The target is a DUF1330 domain-containing protein from Alphaproteobacteria.

Target sequence: MPGYLIFEIEITDEAAWQHYREVAGPIMAAGGGRFVLSGDRIESLEGGWQPATISVVEFPSADAARQFYHSDDYQKVVALRQLASRGKGILVDV

Starting binder sequence: NPYSRLGYHELFQIAKRKLEAKGRSKEYEKFLAEVLERVRKKRQAIEERHRSKKGGITEKEKEELIEEAKLLAKEKIIKAIESV

Predicted structure:
Amino acid sequence: MPGYLIFEIEITDEAAWQHYREVAGPIMAAGGGRFVLSGDRIESLEGGWQPATISVVEFPSADAARQFYHSDDYQKVVALRQLASRGKGILVDV
Amino acid sequence: NPYSRLGYHELFQIAKRKLEAKGRSKEYEKFLAEVLERVRKKRQAIEERHRSKKGGITEKEKEELIEEAKLLAKEKIIKAIESV
């Protein structure tokens, strides 16, 4: 059963965001991650929920997603993401 | 301050170029690592306060503290640039 990391991201520094993606992309791929959704044309249907973007990254399992997120390699670059953006993240076990 | 209008990537690139021009590339690598680690540790502490049942902070307070930490990191980068 796959696992998912889901992020709501408001990019606040586009160049810093691109740098983060260049560094984090290979780390995410090595951890088994695959982008299945990344979108910014979002319509709020109810609840007043209007994120700037939604990204969904699929992993082979929730354990794989968890191990990636907490890995030393990824944690070293989390600050790049955080400098470039505001947002929240969750892990979804299905 | 003219650096205050710039983004983090531009500021890092300026710091990198100034230190490289003076033959101090190792100092840039250490500086970058220190800034990133400080942001990460500060964010971890803020997130833990948010999760705490006793005396925790609200989601809004968490967001405000995180933005403050990012601003302080930016100020540290600017000061480093000005000191080269």

All structures and binding changes described here are computational predictions, not experimental observations.

## Design 1: Tyr8Trp/His9Gly

Problem: In the starting binder's first helix, what does Tyr8Trp/His9Gly do by enlarging one ring and removing its neighbor?

Solution: The design ranks far higher and becomes the running best. Like tyrosine, Trp8 lies against target Leu83 and makes a backbone hydrogen bond to target Asp13. Gly9 gives up histidine's packing against target Ala15, Ala16 and His19, but its backbone also bonds to Asp13.

Elsewhere, binder Phe12 gains target His19 and Leu80, and binder Tyr28 hydrogen-bonds to that histidine, while binder Arg40 and Glu67 lose their contacts with target Gln75 and Arg86. Neither mutation can be credited alone.

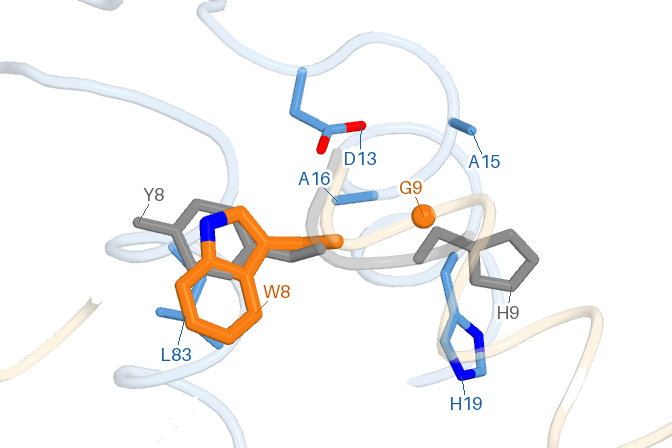
Tyr8Trp/His9Gly, with old side chains in gray, new ones in orange, and target Asp13, Ala15, Ala16, His19 and Leu83 in blue. The close-ups each come from a single predicted structure, whose polar contacts are dashed; some don't hold up in repeat predictions, and the text doesn't count them.

## Design 2: Arg43Leu

Problem: How does Arg43Leu, which trades a charged side chain for a hydrophobic one in the second helix, compare with the running best?

Solution: Predicted affinity rises, and Leu43 is carried forward. Arginine both packs against target Gln82 and hydrogen-bonds to it, whereas leucine only packs, so a shorter nonpolar group may suit this spot better. Binder Glu67 also regains its salt bridge to target Arg86, while binder Phe12 and Tyr28 let go of target His19.

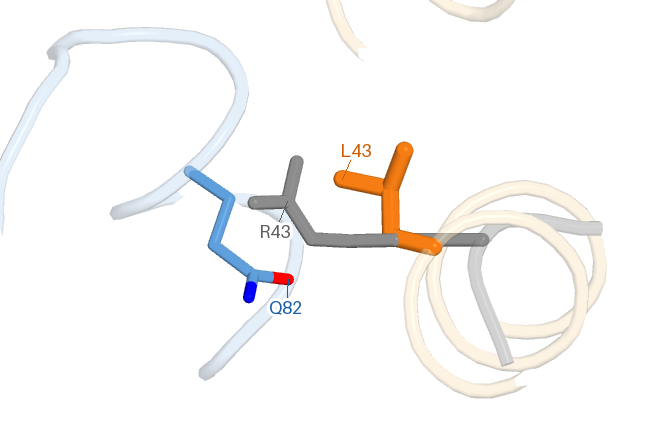
Arg43Leu beside target Gln82.

## Design 3: Arg40Tyr

Problem: What happens when Arg40Tyr places an aromatic ring in the second helix?

Solution: The design ranks far lower and is dropped. Binder Arg40 only grazes target Gln75 and Ala79, while tyrosine hydrogen-bonds to Gln75 and packs against it and target Val78. These added contacts do not explain the decline; arginine's charge or flexibility may matter more.

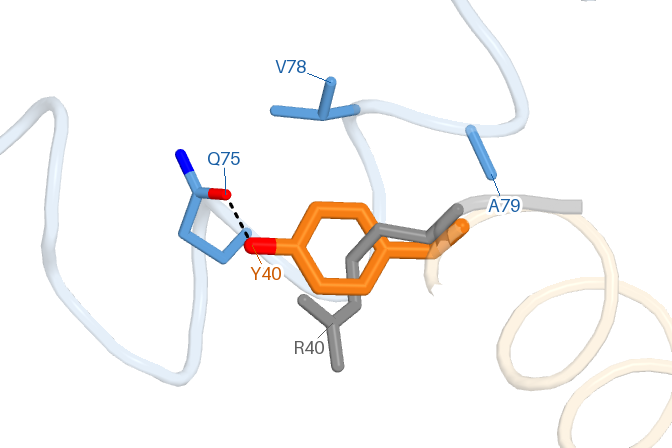
Arg40Tyr with target Gln75, Val78 and Ala79.

## Design 4: Leu32Ser

Problem: Leu32Ser makes a second-helix side chain small and polar. What is the effect?

Solution: Predicted affinity falls, so leucine stays. Its glancing contact with target His19 disappears, and binder Phe12 comes away from target Leu83. Leucine may support neighboring interface residues more than it engages the target itself.

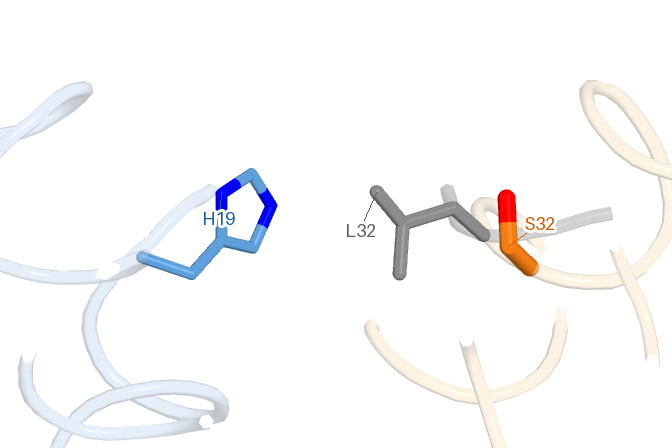
Leu32Ser near target His19.

## Design 5: Lys70Ser

Problem: How does the binder respond when Lys70Ser shortens and neutralizes a third-helix side chain?

Solution: The mutation is predicted to be very harmful and is not kept. Binder Lys70 hydrogen-bonds to the backbone of target Gln82 and Ser85 and rests against target Leu83. Serine is probably too short to do either job, although the variant cannot be placed reliably on the target, leaving its contacts unknown.

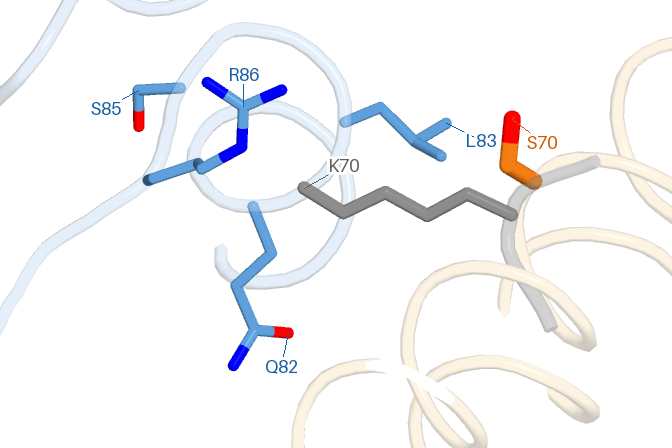
Lys70Ser laid onto the earlier design's pose, with target Gln82, Leu83, Ser85 and Arg86.

## Design 6: Gly9Pro/Arg40Ser

Problem: Where does Gly9Pro/Arg40Ser rank, with proline in the first helix and serine in the second?

Solution: It ranks far below the running best. Before the change, binder Gly9 bonds to target Asp13 through its backbone, and binder Arg40 brushes target Gln75 and Ala79. Afterward, the binding arrangement is uncertain. Proline lacks a backbone amide hydrogen to donate and serine removes a charge, so either could be responsible.

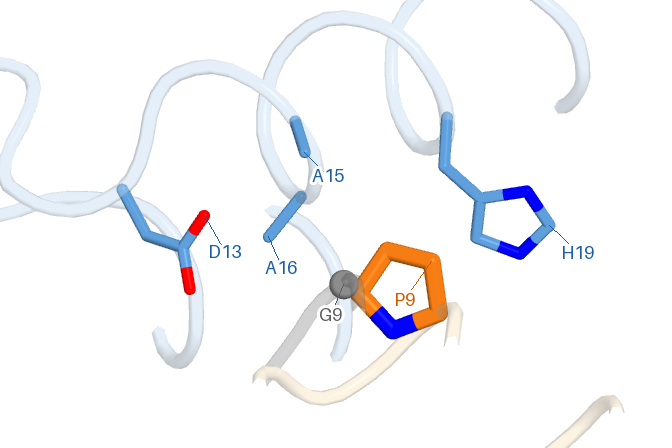
Gly9Pro with target Asp13, Ala15, Ala16 and His19.

## Design 7: Leu36Val/Leu43Val

Problem: What follows when Leu36Val/Leu43Val trims two hydrophobic side chains in the second helix?

Solution: Predicted affinity falls sharply, and both leucines stay. Binder residue 36 still meets target Ala79 and Leu80, and residue 43 still meets target Gln82, so the contacts offer no explanation. Valine's shorter reach or lower helix propensity could matter at one of these sites, but this pair cannot show which.

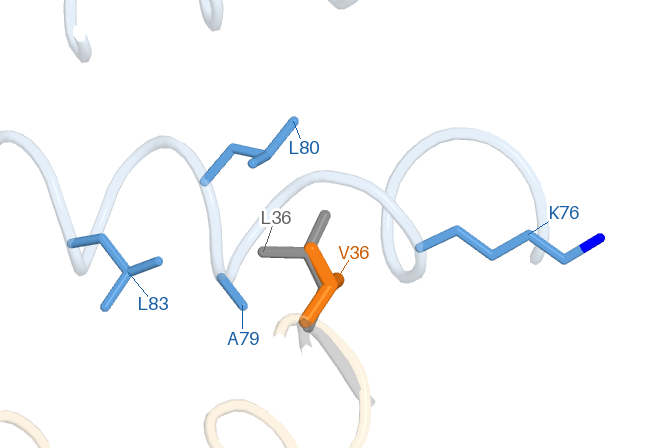
Leu36Val with target Lys76, Ala79, Leu80 and Leu83.

## Design 8: Leu36Phe/Glu67Pro

Problem: Leu36Phe/Glu67Pro adds an aromatic ring to the second helix and a proline to the third. How does it fare?

Solution: It ranks much lower and is set aside. Phe36 keeps leucine's partners, target Ala79 and Leu80, but Pro67 loses the salt bridge to target Arg86, and binder Phe12 loses target Leu83. The missing charge, a distorted helix or crowding by the ring could each contribute.

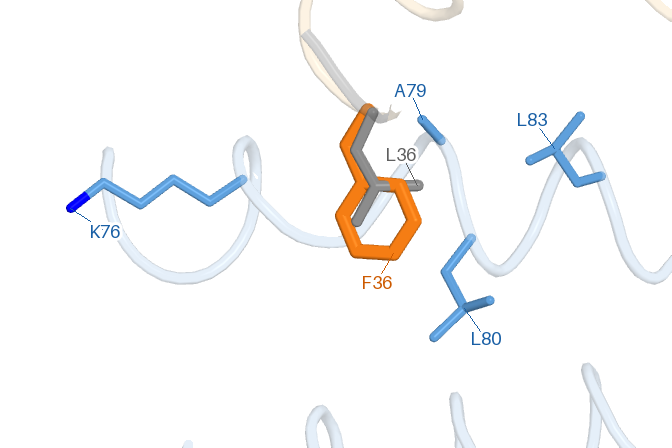
Leu36Phe with target Lys76, Ala79, Leu80 and Leu83.

## Design 9: Trp8Arg

Problem: What does Trp8Arg do by bringing a positive charge to the first helix?

Solution: It is predicted to be strongly harmful, so the running best stands. The backbone bond to target Asp13 survives, but packing against target Leu83 gives way to a hydrogen bond with that residue's backbone. Binder Phe12 also loses Leu83. An aromatic face probably covers this hydrophobic side chain better than a flexible, charged group does.

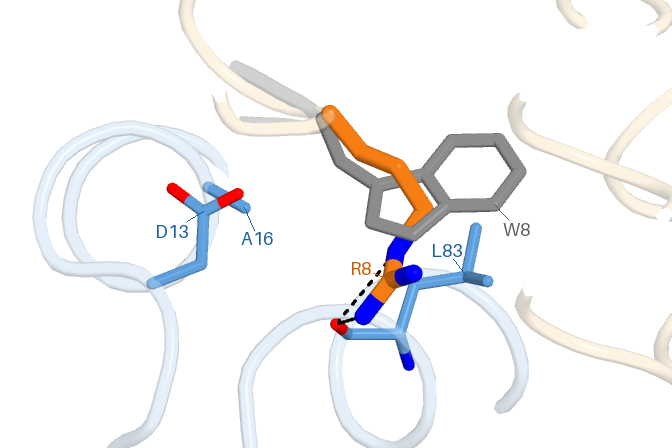
Trp8Arg with target Asp13, Ala16 and Leu83.

## Design 10: Ala15Leu

Problem: How does extra hydrophobic bulk in the first helix, from Ala15Leu, affect the ranking?

Solution: The design ranks lower, and alanine remains. Neither side chain at binder position 15 touches the target consistently, and binder Arg40 gains packing against target Gln75. The contacts do not account for the result, though leucine might disturb the binder's own packing.

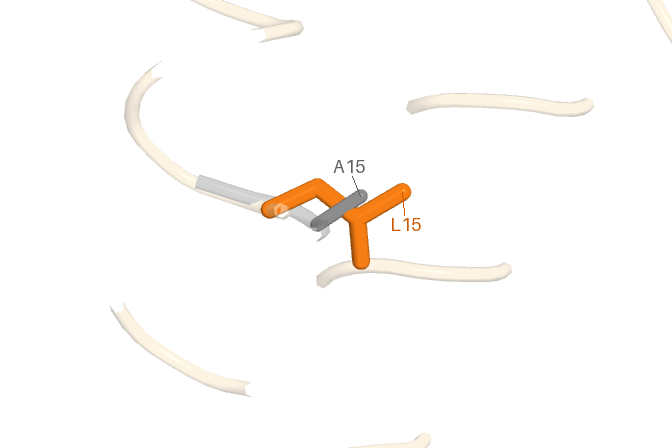
Binder mutation Ala15Leu, with no target residue close enough to draw.

## Design 11: Ser25Gly/Lys30Ala

Problem: What comes of removing two polar side chains from the second helix with Ser25Gly/Lys30Ala?

Solution: The pair is predicted to be harmless, ranking about level with the running best, and is not adopted. Neither position has a lasting contact with the target before or after, which fits the neutral result.

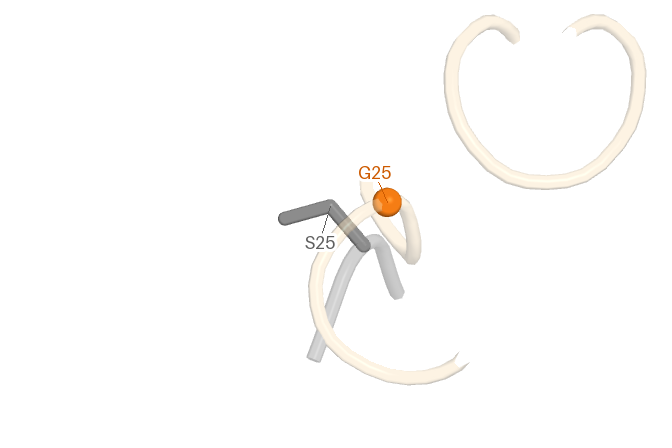
Ser25Gly, with no target residue near enough to show.

## Design 12: Gly7Lys/Trp8Arg

Problem: Gly7Lys/Trp8Arg puts two positive charges where a loop enters the first helix. What is the outcome?

Solution: Predicted affinity falls steeply, and neither mutation is kept. Where Gly7 only skims target Asp13, Lys7 packs against it and hydrogen-bonds to the backbone of target Thr12. Arg8 retains the backbone bond to Asp13 and packing on target Leu83, and adds a bond to the Leu83 backbone. Lysine's effect is not isolated, but both Arg8 designs suggest that extra hydrogen bonds cannot replace the ring.

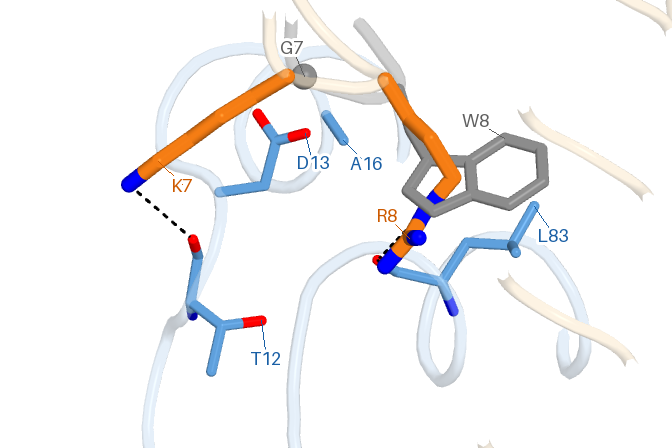
Gly7Lys/Trp8Arg with target Thr12, Asp13, Ala16 and Leu83.

## Design 13: Leu32Ala

Problem: What if binder position 32 takes a small, nonpolar, helix-favoring residue, as in Leu32Ala?

Solution: This design ranks far lower and is discarded. As with serine, the faint contact with target His19 vanishes and binder Phe12 loses target Leu83. Since polar and nonpolar replacements share this pattern, leucine's bulk is probably what counts.

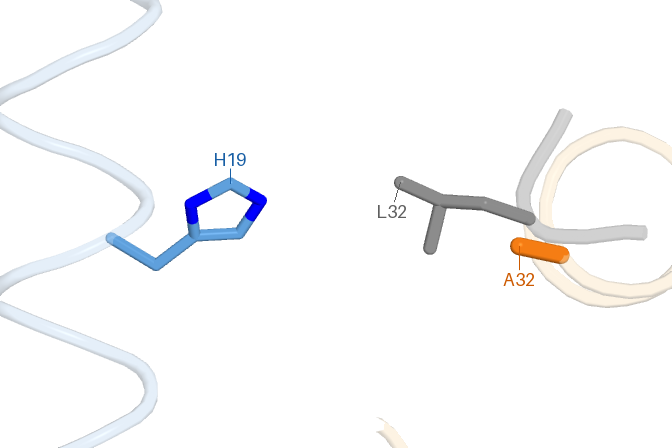
Leu32Ala near target His19.

## Design 14: Arg40Ala

Problem: How does cutting back a long second-helix side chain with Arg40Ala change the prediction?

Solution: The mutation is predicted to be very harmful, so arginine stays. Alanine keeps a marginal contact with target Ala79 and loses the one with target Gln75, too little change to explain so large an effect. Together with the tyrosine result, this suggests a role for arginine's charge or long, flexible reach.

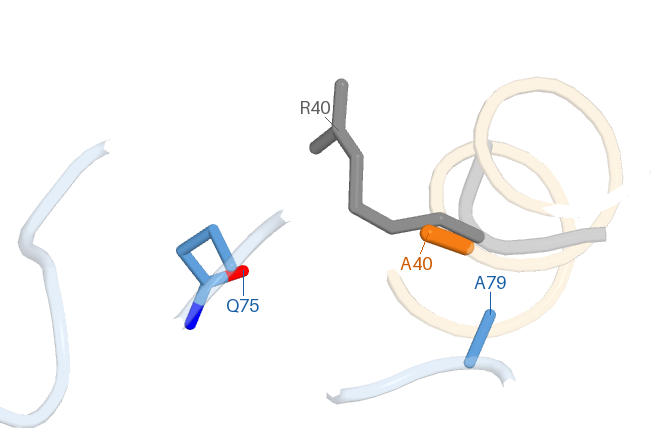
Arg40Ala with target Gln75 and Ala79.

## Design 15: Trp8Tyr

Problem: What happens when Trp8Tyr returns this first-helix position to its starting residue?

Solution: The design ranks higher and becomes the running best. Tyr8 preserves both the backbone bond to target Asp13 and the packing against target Leu83, while binder Arg40 now settles against target Gln75. The smaller ring may fit more comfortably, though its unchanged partners leave the reason open.

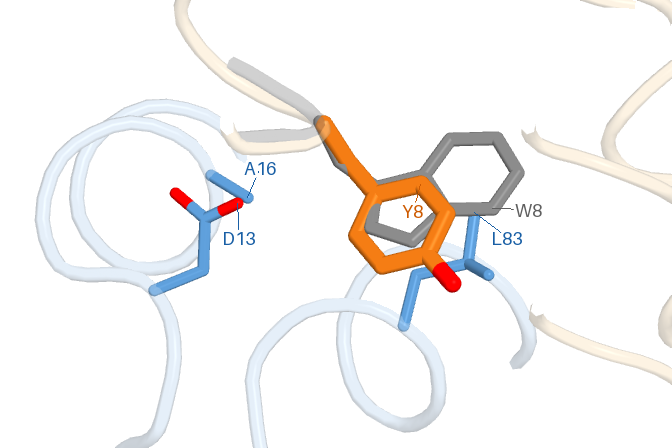
Trp8Tyr with target Asp13, Ala16 and Leu83.

## Design 16: Gly9His/Leu43Val

Problem: Gly9His/Leu43Val restores histidine in the first helix and shortens a side chain in the second. Where does it rank?

Solution: It ranks higher, and both mutations join the running best. His9 exchanges glycine's backbone bond to target Asp13 for packing against target Ala15, Ala16 and His19. Val43 keeps the contact with target Gln82, and binder Arg40 gains target Val78.

The credit cannot be divided between the mutations. Still, Val43 is acceptable here, which makes Leu36Val the likelier cause of the fall in Design 7, although the surrounding sequence differs.

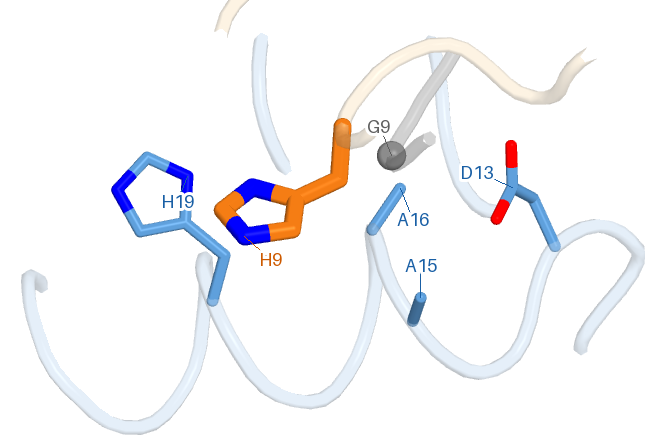
Gly9His with target Asp13, Ala15, Ala16 and His19.

## Design 17: His9Val

Problem: What does His9Val do by replacing that first-helix ring with a branched, nonpolar group?

Solution: Predicted affinity falls, and histidine is retained. Valine reaches target Ala16 and His19 but no longer target Ala15. It may cover this stretch of target helix less fully than histidine does.

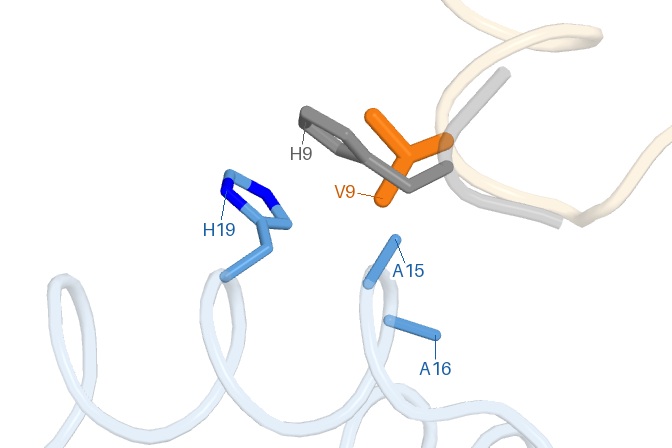
His9Val with target Ala15, Ala16 and His19.

## Design 18: Tyr8His/His9Tyr

Problem: How does the binder fare when Tyr8His/His9Tyr swaps the neighboring rings of the first helix?

Solution: The swap is predicted to be harmful and is not carried forward. His8 still touches target Leu83 but loses the backbone bond to target Asp13. Tyr9 keeps target Ala15, Ala16 and His19, while binder Phe12 loses target Leu83. The helix may sit differently, and either mutation could be the cause.

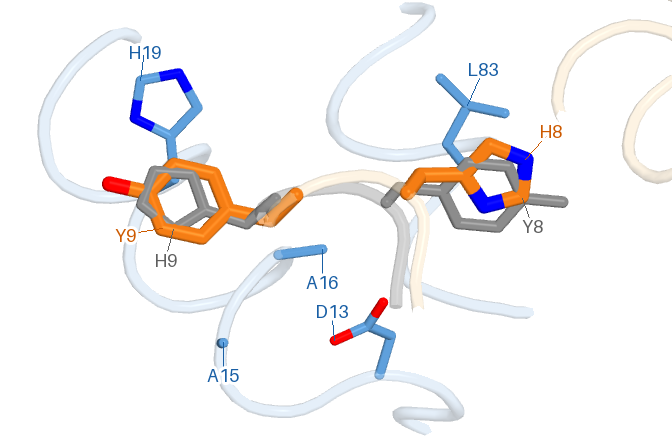
Tyr8His/His9Tyr with target Asp13, Ala15, Ala16, His19 and Leu83.

## Design 19: Glu34Asp

Problem: What is the effect of Glu34Asp, which shortens a second-helix side chain but keeps its charge?

Solution: Predicted affinity is essentially unchanged, and the running best keeps glutamate. Neither residue makes a stable contact with the target, consistent with a conservative change away from the interface.

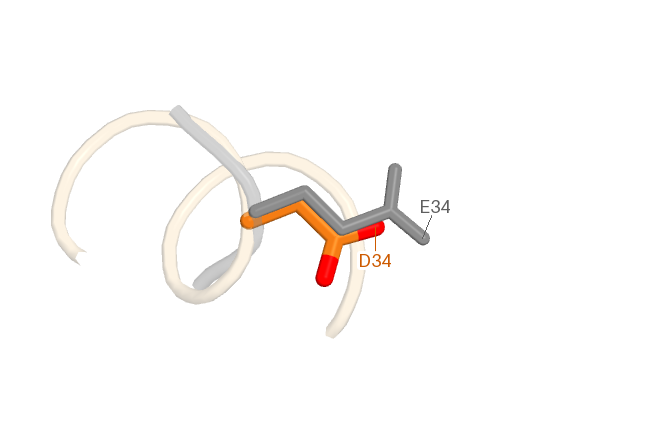
Glu34Asp, with no target residue within drawing distance.

## The overall best and what the predictions favor

The overall best is Design 16: NPYSRLGYHELFQIAKRKLEAKGRSKEYEKFLAEVLERVRKKVQAIEERHRSKKGGITEKEKEELIEEAKLLAKEKIIKAIESV

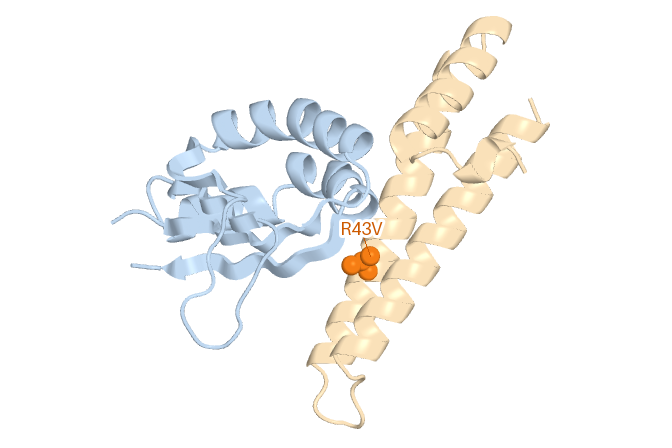
The final complex, with the target in pale blue, the binder in pale orange, and Val43, the side chain that differs from the start, as orange spheres.

This design ranks far higher than the start. Because binder positions 8 and 9 have returned to their starting residues, Arg43Val alone accounts for that difference. Tyr8Trp/His9Gly also ranks far above the start, yet the later designs that undo it rank higher again. The contacts do not resolve this, and the effects may depend on the surrounding sequence.

In the binder's first helix, the predictions favor an aromatic residue at position 8, preferably tyrosine, with its ring on target Leu83 and its backbone bonded to target Asp13. Binder Phe12, which is never varied, also covers Leu83. At binder position 9, histidine spans target Ala15, Ala16 and His19, while glycine offers a workable alternative through its backbone.

In the second helix, they favor leucine at position 36 against target Ala79 and Leu80, alongside the unvaried binder Val39, and a compact hydrophobic residue at 43 against target Gln82. Binder Arg40, which lies on target Gln75 and Val78, and binder Leu32 are both worth keeping even where their contacts look slight. In the third helix, the favored design uses Lys70 to reach the backbone of target Gln82 and Ser85, and Glu67 to pair with target Arg86, though that salt bridge is never tested alone.

The predictions argue against arginine at binder positions 8 and 43, small residues at 32, 40 and 70, tyrosine at 40, valine at 9 and leucine at 15. Prolines in the helices and replacements for Leu36 also look unfavorable, though only paired mutations test them. Additional hydrogen bonds are not enough to raise predicted affinity for this target, which appears to depend more on well-fitted packing around its Leu83.